# Side-chain swaps in a nanobody against YidE

The target is the C-terminal RCK domain of YidE, a putative transport protein from Escherichia coli O127:H6.

Target sequence: QQHESTRTNGGALIRTINIRVENPNLHNLAIKDVPILNGDKVICSRLKREETLKVPSPETVIQLGDLLHLVGQPADLHNAQLVIGQ

Starting nanobody: QVQLQESGGGLVQPGGSLRLSCAASGFTIRSYDTSWVRQAPGEGREWVSYIIGGETTTYYARSVKGRFTIARDNVKNTLYLLMDSLKSDDTAVYYCARPAGMDDEGVGIHHWGQGTQVTVSS

Modelled complex:
Amino acid sequence: QQHESTRTNGGALIRTINIRVENPNLHNLAIKDVPILNGDKVICSRLKREETLKVPSPETVIQLGDLLHLVGQPADLHNAQLVIGQ
Amino acid sequence: QVQLQESGGGLVQPGGSLRLSCAASGFTIRSYDTSWVRQAPGEGREWVSYIIGGETTTYYARSVKGRFTIARDNVKNTLYLLMDSLKSDDTAVYYCARPAGMDDEGVGIHHWGQGTQVTVSS
């Protein structure tokens, strides 16, 4: 969390975090079909699978173990963590 | 050095339209996620629209979906927000932003413009 507060940071307006998919109920779902990731409040901008970085689309299927780069406000990102994983 | 500069704000009547521009320098806008964010008087900042770097995928806040369009011009290195059917609730300072990427964890850099005022008033 410390690195988010360095020089050019504009504050707490919009945040990013990396979250690993640990909820088995999300395995093999497209991003568009996961309510917290449908783009209303939280956006998945990158997906890392087995060291391969991908640029996702709404059609991209997520899997257990994926590392997701999520964008949103702090409260929404907290809710995403509760649903998706750590 | 990364710089973002917004323009195109102004006073408009309800139902009107505006196009906001964000000129980017110091990076290739095609390759990075970019976003529009707004701050209404007395409120926190709210993301408005988002475009994924390296793709054409776009996202919109529910409050603006169907009325606003985010677009980028890779030749001019410029991000746009086309706003239609403006309402008084759209009154805000609008900012262009480049959020931190997945690999920016050590620095935590978010880049912001200075903002452009949009006022929707009858």

Numbering runs sequentially along each chain, without an antibody scheme. Every structure and binding effect described here is computed, not measured.

The site spans target strands and neighboring loops. The nanobody's framework covers target Leu13 and Ile43, while CDR2 lies over Ile43, Ser45, Val55 and Val71. CDR1 meets target Arg46, and CDR3 reaches from Ile14 to the surface around Leu67 and His69.

Each variant makes one swap in the reference, the best design so far, which is initially the starting nanobody.

## H110I

Binder His110, in CDR3, rests against target Ile14 and hydrogen-bonds to its backbone. With isoleucine, predicted binding is essentially unchanged, so the reference stays. Ile110 finds no lasting contact, but the pose moves and binder Glu105 bonds to the backbone of target Asn18, possibly offsetting the loss.

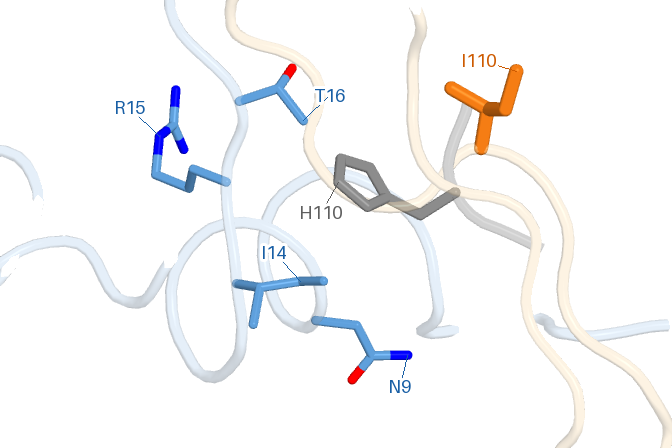
H110I, with the old side chain gray, the new one orange, and target residues including Ile14 and Thr16 blue. The close-ups each come from a single predicted structure, whose polar contacts are dashed; the text follows the consensus of the predictions, so the two can differ.

## P99D

Pro99 of CDR3 only grazes target Thr16. Aspartate slightly reduces predicted binding and is dropped. The model cannot place this variant reliably, so a cost from losing proline's rigidity is only a guess.

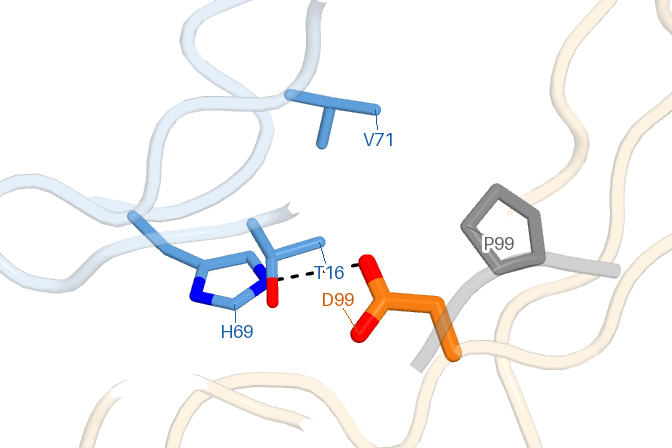
P99D beside target Thr16, His69 and Val71.

## M102F

In CDR3, Met102 lies against target Asn18, Lys48, Leu67 and His69. Phenylalanine improves predicted binding, and this variant becomes the reference. In an adjusted pose, Phe102 keeps those partners, adds target Arg46 and Leu53, and bonds through its backbone to Asn18. A broad, rigid ring probably covers the leucines and the nonpolar stems of lysine and arginine better than flexible methionine does.

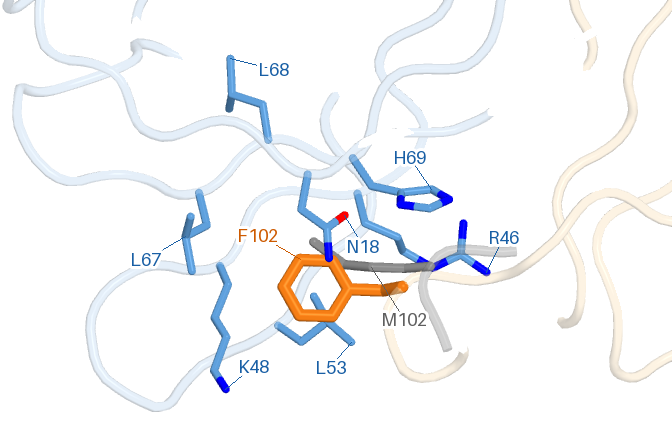
M102F among target Asn18, Arg46, Lys48, Leu53, Leu67 and His69.

## H110Q

Binder His110 now touches target Arg15 and Thr16, having lost its bond to Ile14. Predicted binding is improved by glutamine, which is carried forward. Gln110 sits against target Ala12 and hydrogen-bonds to the backbone of Leu13 and Ile14. Its flexible side chain ends in an amide that both donates and accepts hydrogen bonds, a likely match for this exposed backbone.

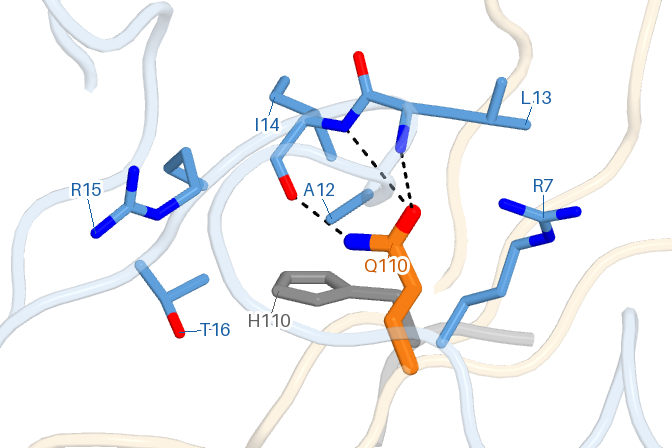
H110Q near target Ala12, Leu13 and Ile14.

## Q110F

Phenylalanine replaces the binder amide that bonds to target Leu13 and Ile14. Predicted binding is sharply reduced, and Gln110 stays. The ring lies on target Ile14, Arg15 and Thr16, but the nanobody shifts and its Val37 leaves target Leu13. The added nonpolar contact apparently cannot replace the arrangement that glutamine supports.

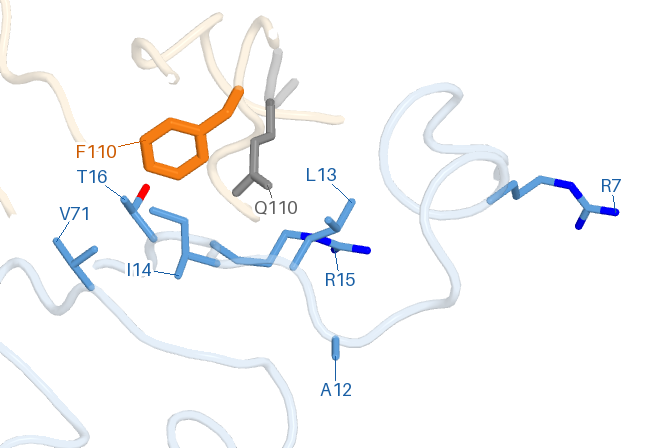
Q110F with target Ile14, Arg15 and Thr16.

## Q110I

The same Gln110, beside target Ala12 through Ile14, becomes isoleucine. The reduction in predicted binding is large, and the swap is rejected. Ile110 touches only target Ile14, while binder Val37 and Arg45 slip off Leu13. Isoleucine was tolerated in place of histidine, but here it displaces a seemingly better hydrogen-bonding partner: a swap's effect depends on its reference.

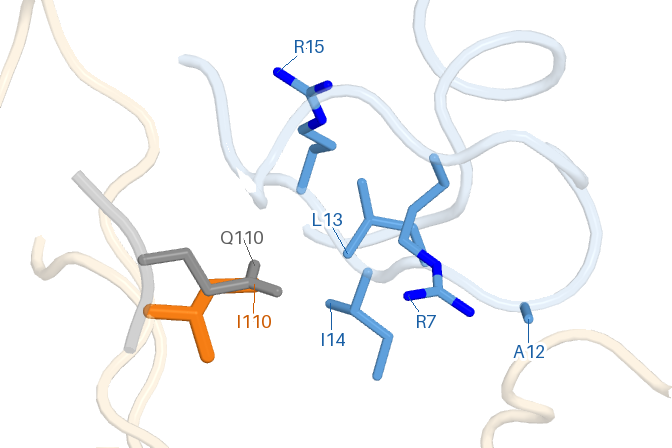
Q110I alongside target Leu13 and Ile14.

## Q110W

Tryptophan, a bulky hydrogen-bond donor, takes the place of Gln110 against the target's Leu13 and Ile14 backbone. Predicted binding falls steeply, so glutamine remains. Trp110 still bonds to Ile14 and reaches target Thr16 and Val71, but the pose moves and the framework loses bonds to target Ala12 and Lys41. A donor alone seems insufficient without the appropriate shape.

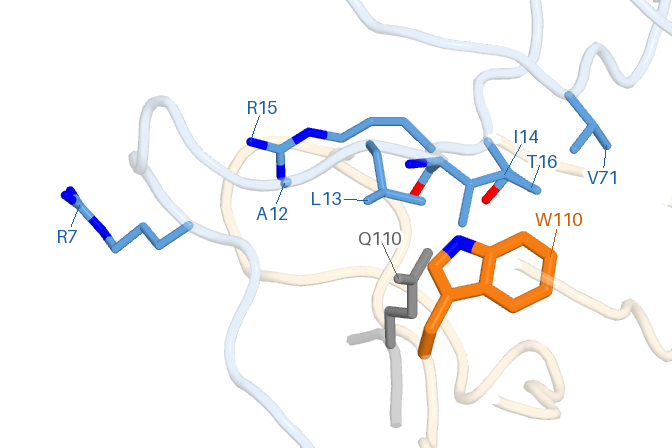
Q110W near target Ile14, Thr16 and Val71.

## A100G

Ala100 in CDR3 uses its backbone to hydrogen-bond with target His69. Glycine greatly reduces predicted binding and is discarded. That bond survives, yet the nanobody shifts and loses framework contacts at target Ala12, Leu13 and Lys41. Alanine may restrain the loop in a shape that glycine holds poorly.

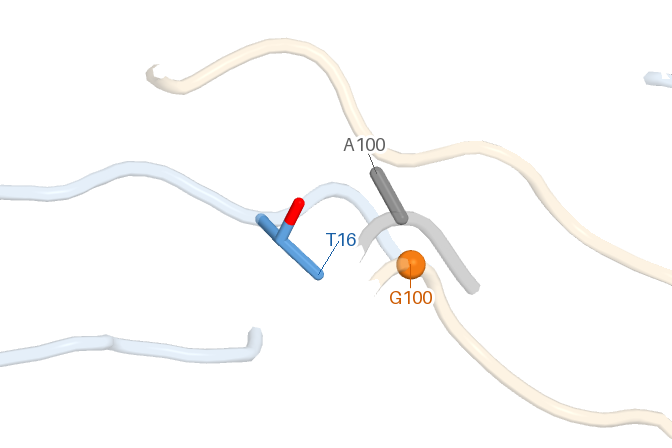
A100G with target Thr16.

## G106K

Gly106 of CDR3 has no consistent target partner. Lysine leaves predicted binding about the same and is not kept. It finds no partner either, suggesting that this position faces solvent.

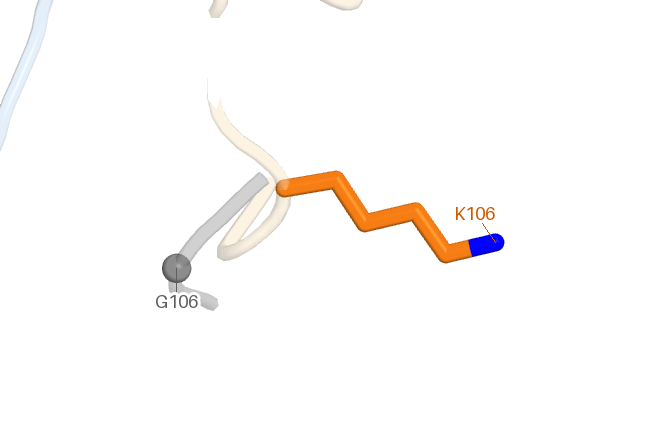
G106K, with the old binder overlaid on the new pose and no target residue near enough to draw.

## D33W

Binder Asp33, in CDR1, forms a salt bridge with target Arg46. With tryptophan, predicted binding is strongly reduced, and the reference holds. No dependable pose emerges, though trading a charge pair for a bulky neutral ring is a plausible cause.

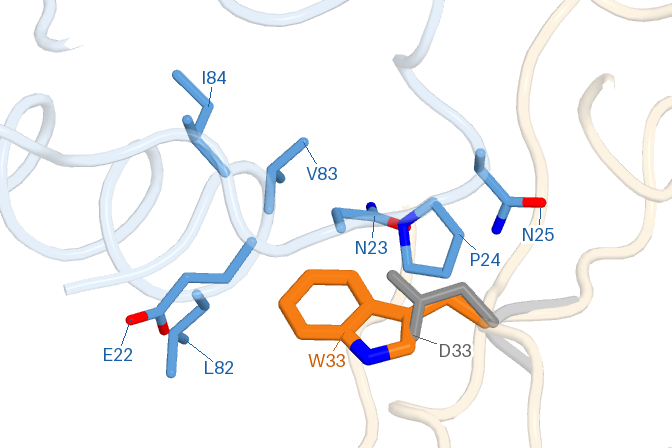
D33W, with the old binder overlaid on the new pose, near target Glu22, Pro24 and Val83.

## F102W

Binder Phe102 covers target Asn18, Lys48, Leu53, Leu67 and His69. Enlarging it to tryptophan makes no appreciable difference to predicted binding, so phenylalanine stays. Trp102 covers much the same patch, plus Arg46, without the backbone bond to Asn18. The smaller ring may already capture most of what this surface offers.

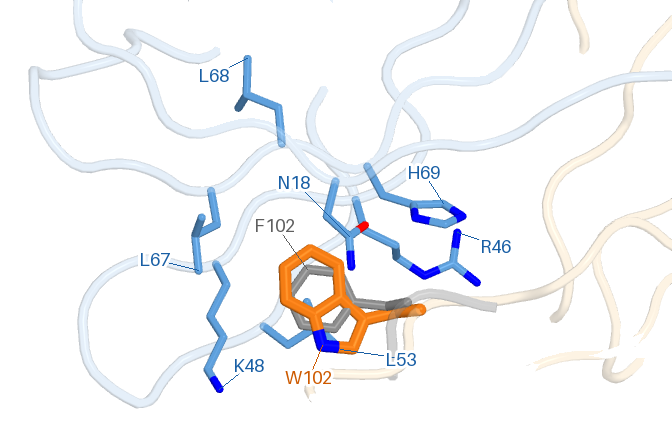
F102W among target Lys48, Leu53, Leu67 and His69.

## V107I

Val107 in CDR3 touches target Thr8. Isoleucine improves predicted binding and joins the reference. Ile107 itself has no persistent contact, although binder Ile109 now meets target Thr6 and binder Trp47 meets Asp40. The contacts do not directly explain the gain, which may come from how the loop settles.

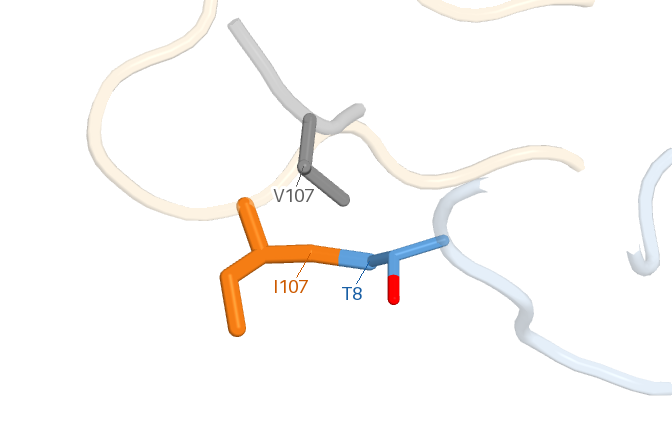
V107I near target Thr8, with the old binder overlaid on the new pose.

## I52Q

Ile52 of CDR2 nestles against target Ser45 and Val55. Swapping in glutamine reduces predicted binding severely, so isoleucine is retained. Gln52 bonds to the backbone of target Cys44, Ser45 and Pro56, but binder Val37 and Arg45 leave target Leu13 as the pose changes. The new bonds probably fail to repay the lost packing and the cost of stripping water from an amide.

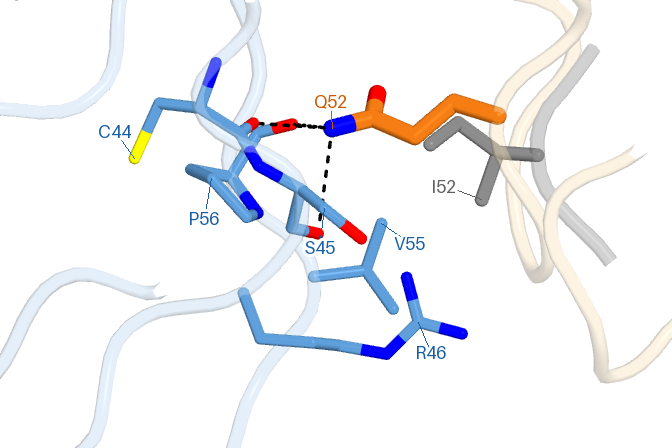
I52Q beside target Cys44, Ser45, Val55 and Pro56.

## I107A

Binder Ile107, which lacks a regular target contact, is trimmed to alanine. Predicted binding is effectively unchanged, and the reference stands. Ala107 just brushes target Thr6 and Arg7, so bulk alone is unlikely to explain isoleucine's advantage over valine.

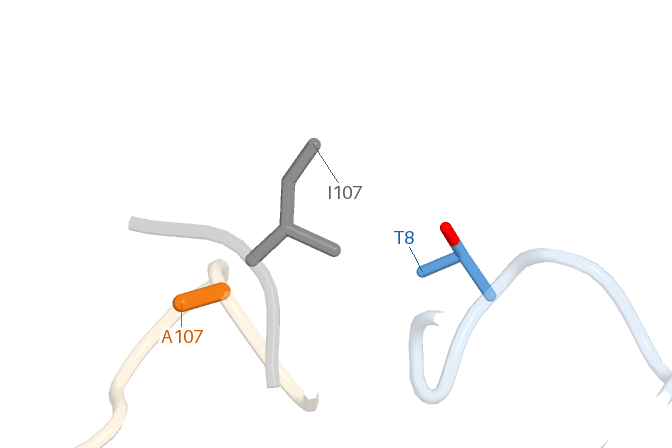
I107A with target Thr8.

## I107K

Lysine brings a positive charge in place of the same unpartnered Ile107. Predicted binding holds level, and isoleucine stays. Lys107 only skims target Glu4, with no salt bridge, which may be why the charge earns nothing.

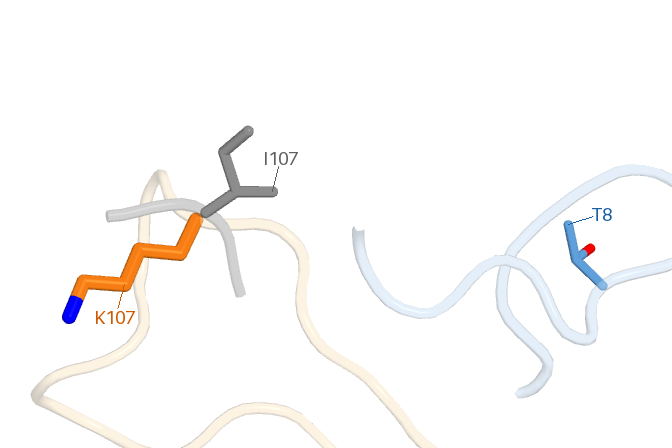
I107K with target Thr8.

## G108F

Gly108 in CDR3 makes faint contact with target Arg7 and Thr8. Phenylalanine leaves predicted binding much as it was and is not adopted. The ring merely grazes those residues and Asn9, apparently finding no pocket.

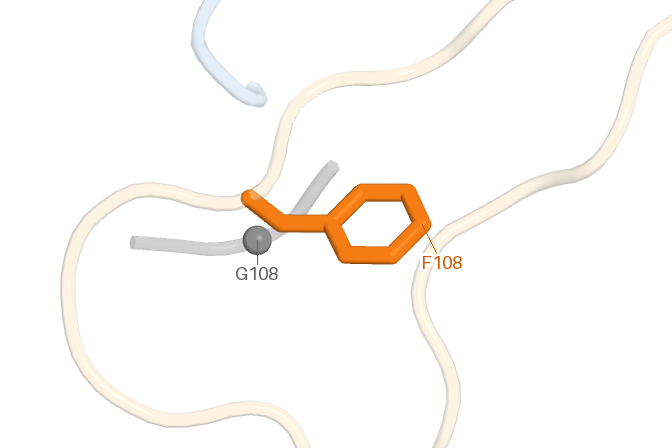
G108F, with no target residue near enough to draw.

## E55R

Glu55 of CDR2 leans on target Val55. Reversing its charge with arginine has little effect on predicted binding, so glutamate remains. Arg55 keeps that contact, suggesting that it relies on the side chain's carbon stem rather than its charge.

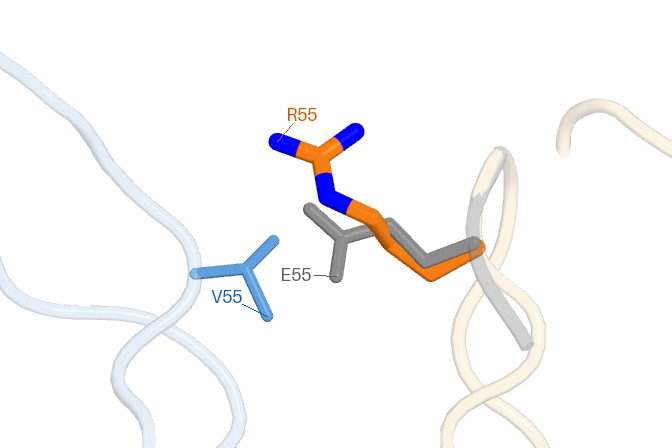
E55R beside target Val55.

## D33W with Ile107 present

Tryptophan again replaces binder Asp33, the partner of target Arg46. Predicted binding is heavily reduced, and aspartate stays. The pose is again uncertain, but the repeat is consistent with a need for the salt bridge, a small residue, or both.

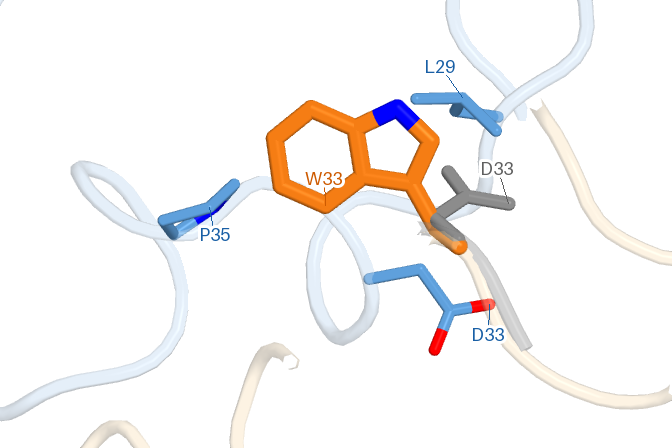
Binder D33W, with the old binder overlaid on the new pose, near the target's Leu29, Asp33 and Pro35.

## G108S

Serine replaces binder Gly108, at the fringe of target Arg7 and Thr8. Predicted binding is about unchanged, and the reference is kept. Ser108 gains packing and a backbone-to-backbone bond with Arg7, perhaps offset by the lost salt bridge between binder Arg62 and target Asp40.

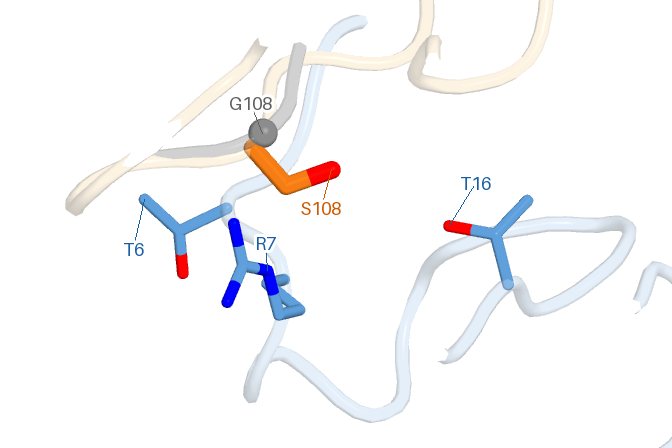
G108S near target Thr6, Arg7 and Thr16.

## M102F, H110Q and V107I together

The best design carries these three CDR3 swaps. Its predicted binding is greatly improved over the start, and its interface is modelled with confidence.

Final nanobody: QVQLQESGGGLVQPGGSLRLSCAASGFTIRSYDTSWVRQAPGEGREWVSYIIGGETTTYYARSVKGRFTIARDNVKNTLYLLMDSLKSDDTAVYYCARPAGFDDEGIGIQHWGQGTQVTVSS

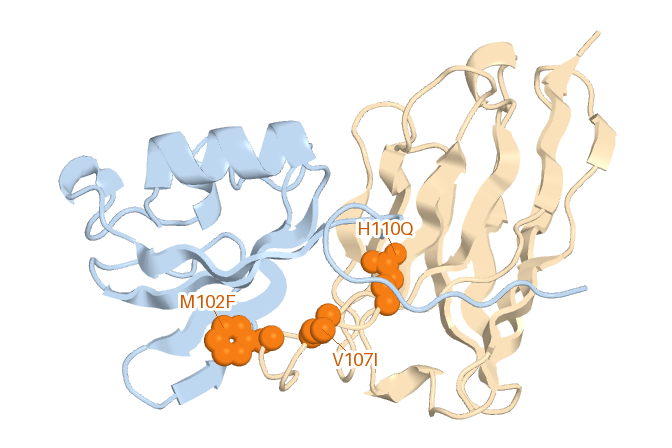
The final complex, with the target pale blue, the binder pale orange and the changed side chains as orange spheres.

## What this target wants

The predictions favor an aromatic ring at binder position 102, over target Leu53 and Leu67, and glutamine at 110, bonded to the Leu13 and Ile14 backbone. They also favor keeping binder Asp33 opposite target Arg46, nonpolar Ile52 against Val55, and Ala100 beside His69, although each was compared with only one alternative.

Binder Trp47 and Tyr50 cover target Ile43, while Val37, Arg45 and Trp112 surround target Leu13. Several of the largest predicted losses accompany disturbed contacts around that leucine, even when new hydrogen bonds appear elsewhere.

Binder positions 55, 106 and 108 tolerate the swaps tried, and at 107 alanine and lysine do about as well as isoleucine. The predictions argue against replacing Gln110 with a hydrophobic residue, and against tryptophan at 33, glutamine at 52, glycine at 100 and, more mildly, aspartate at 99.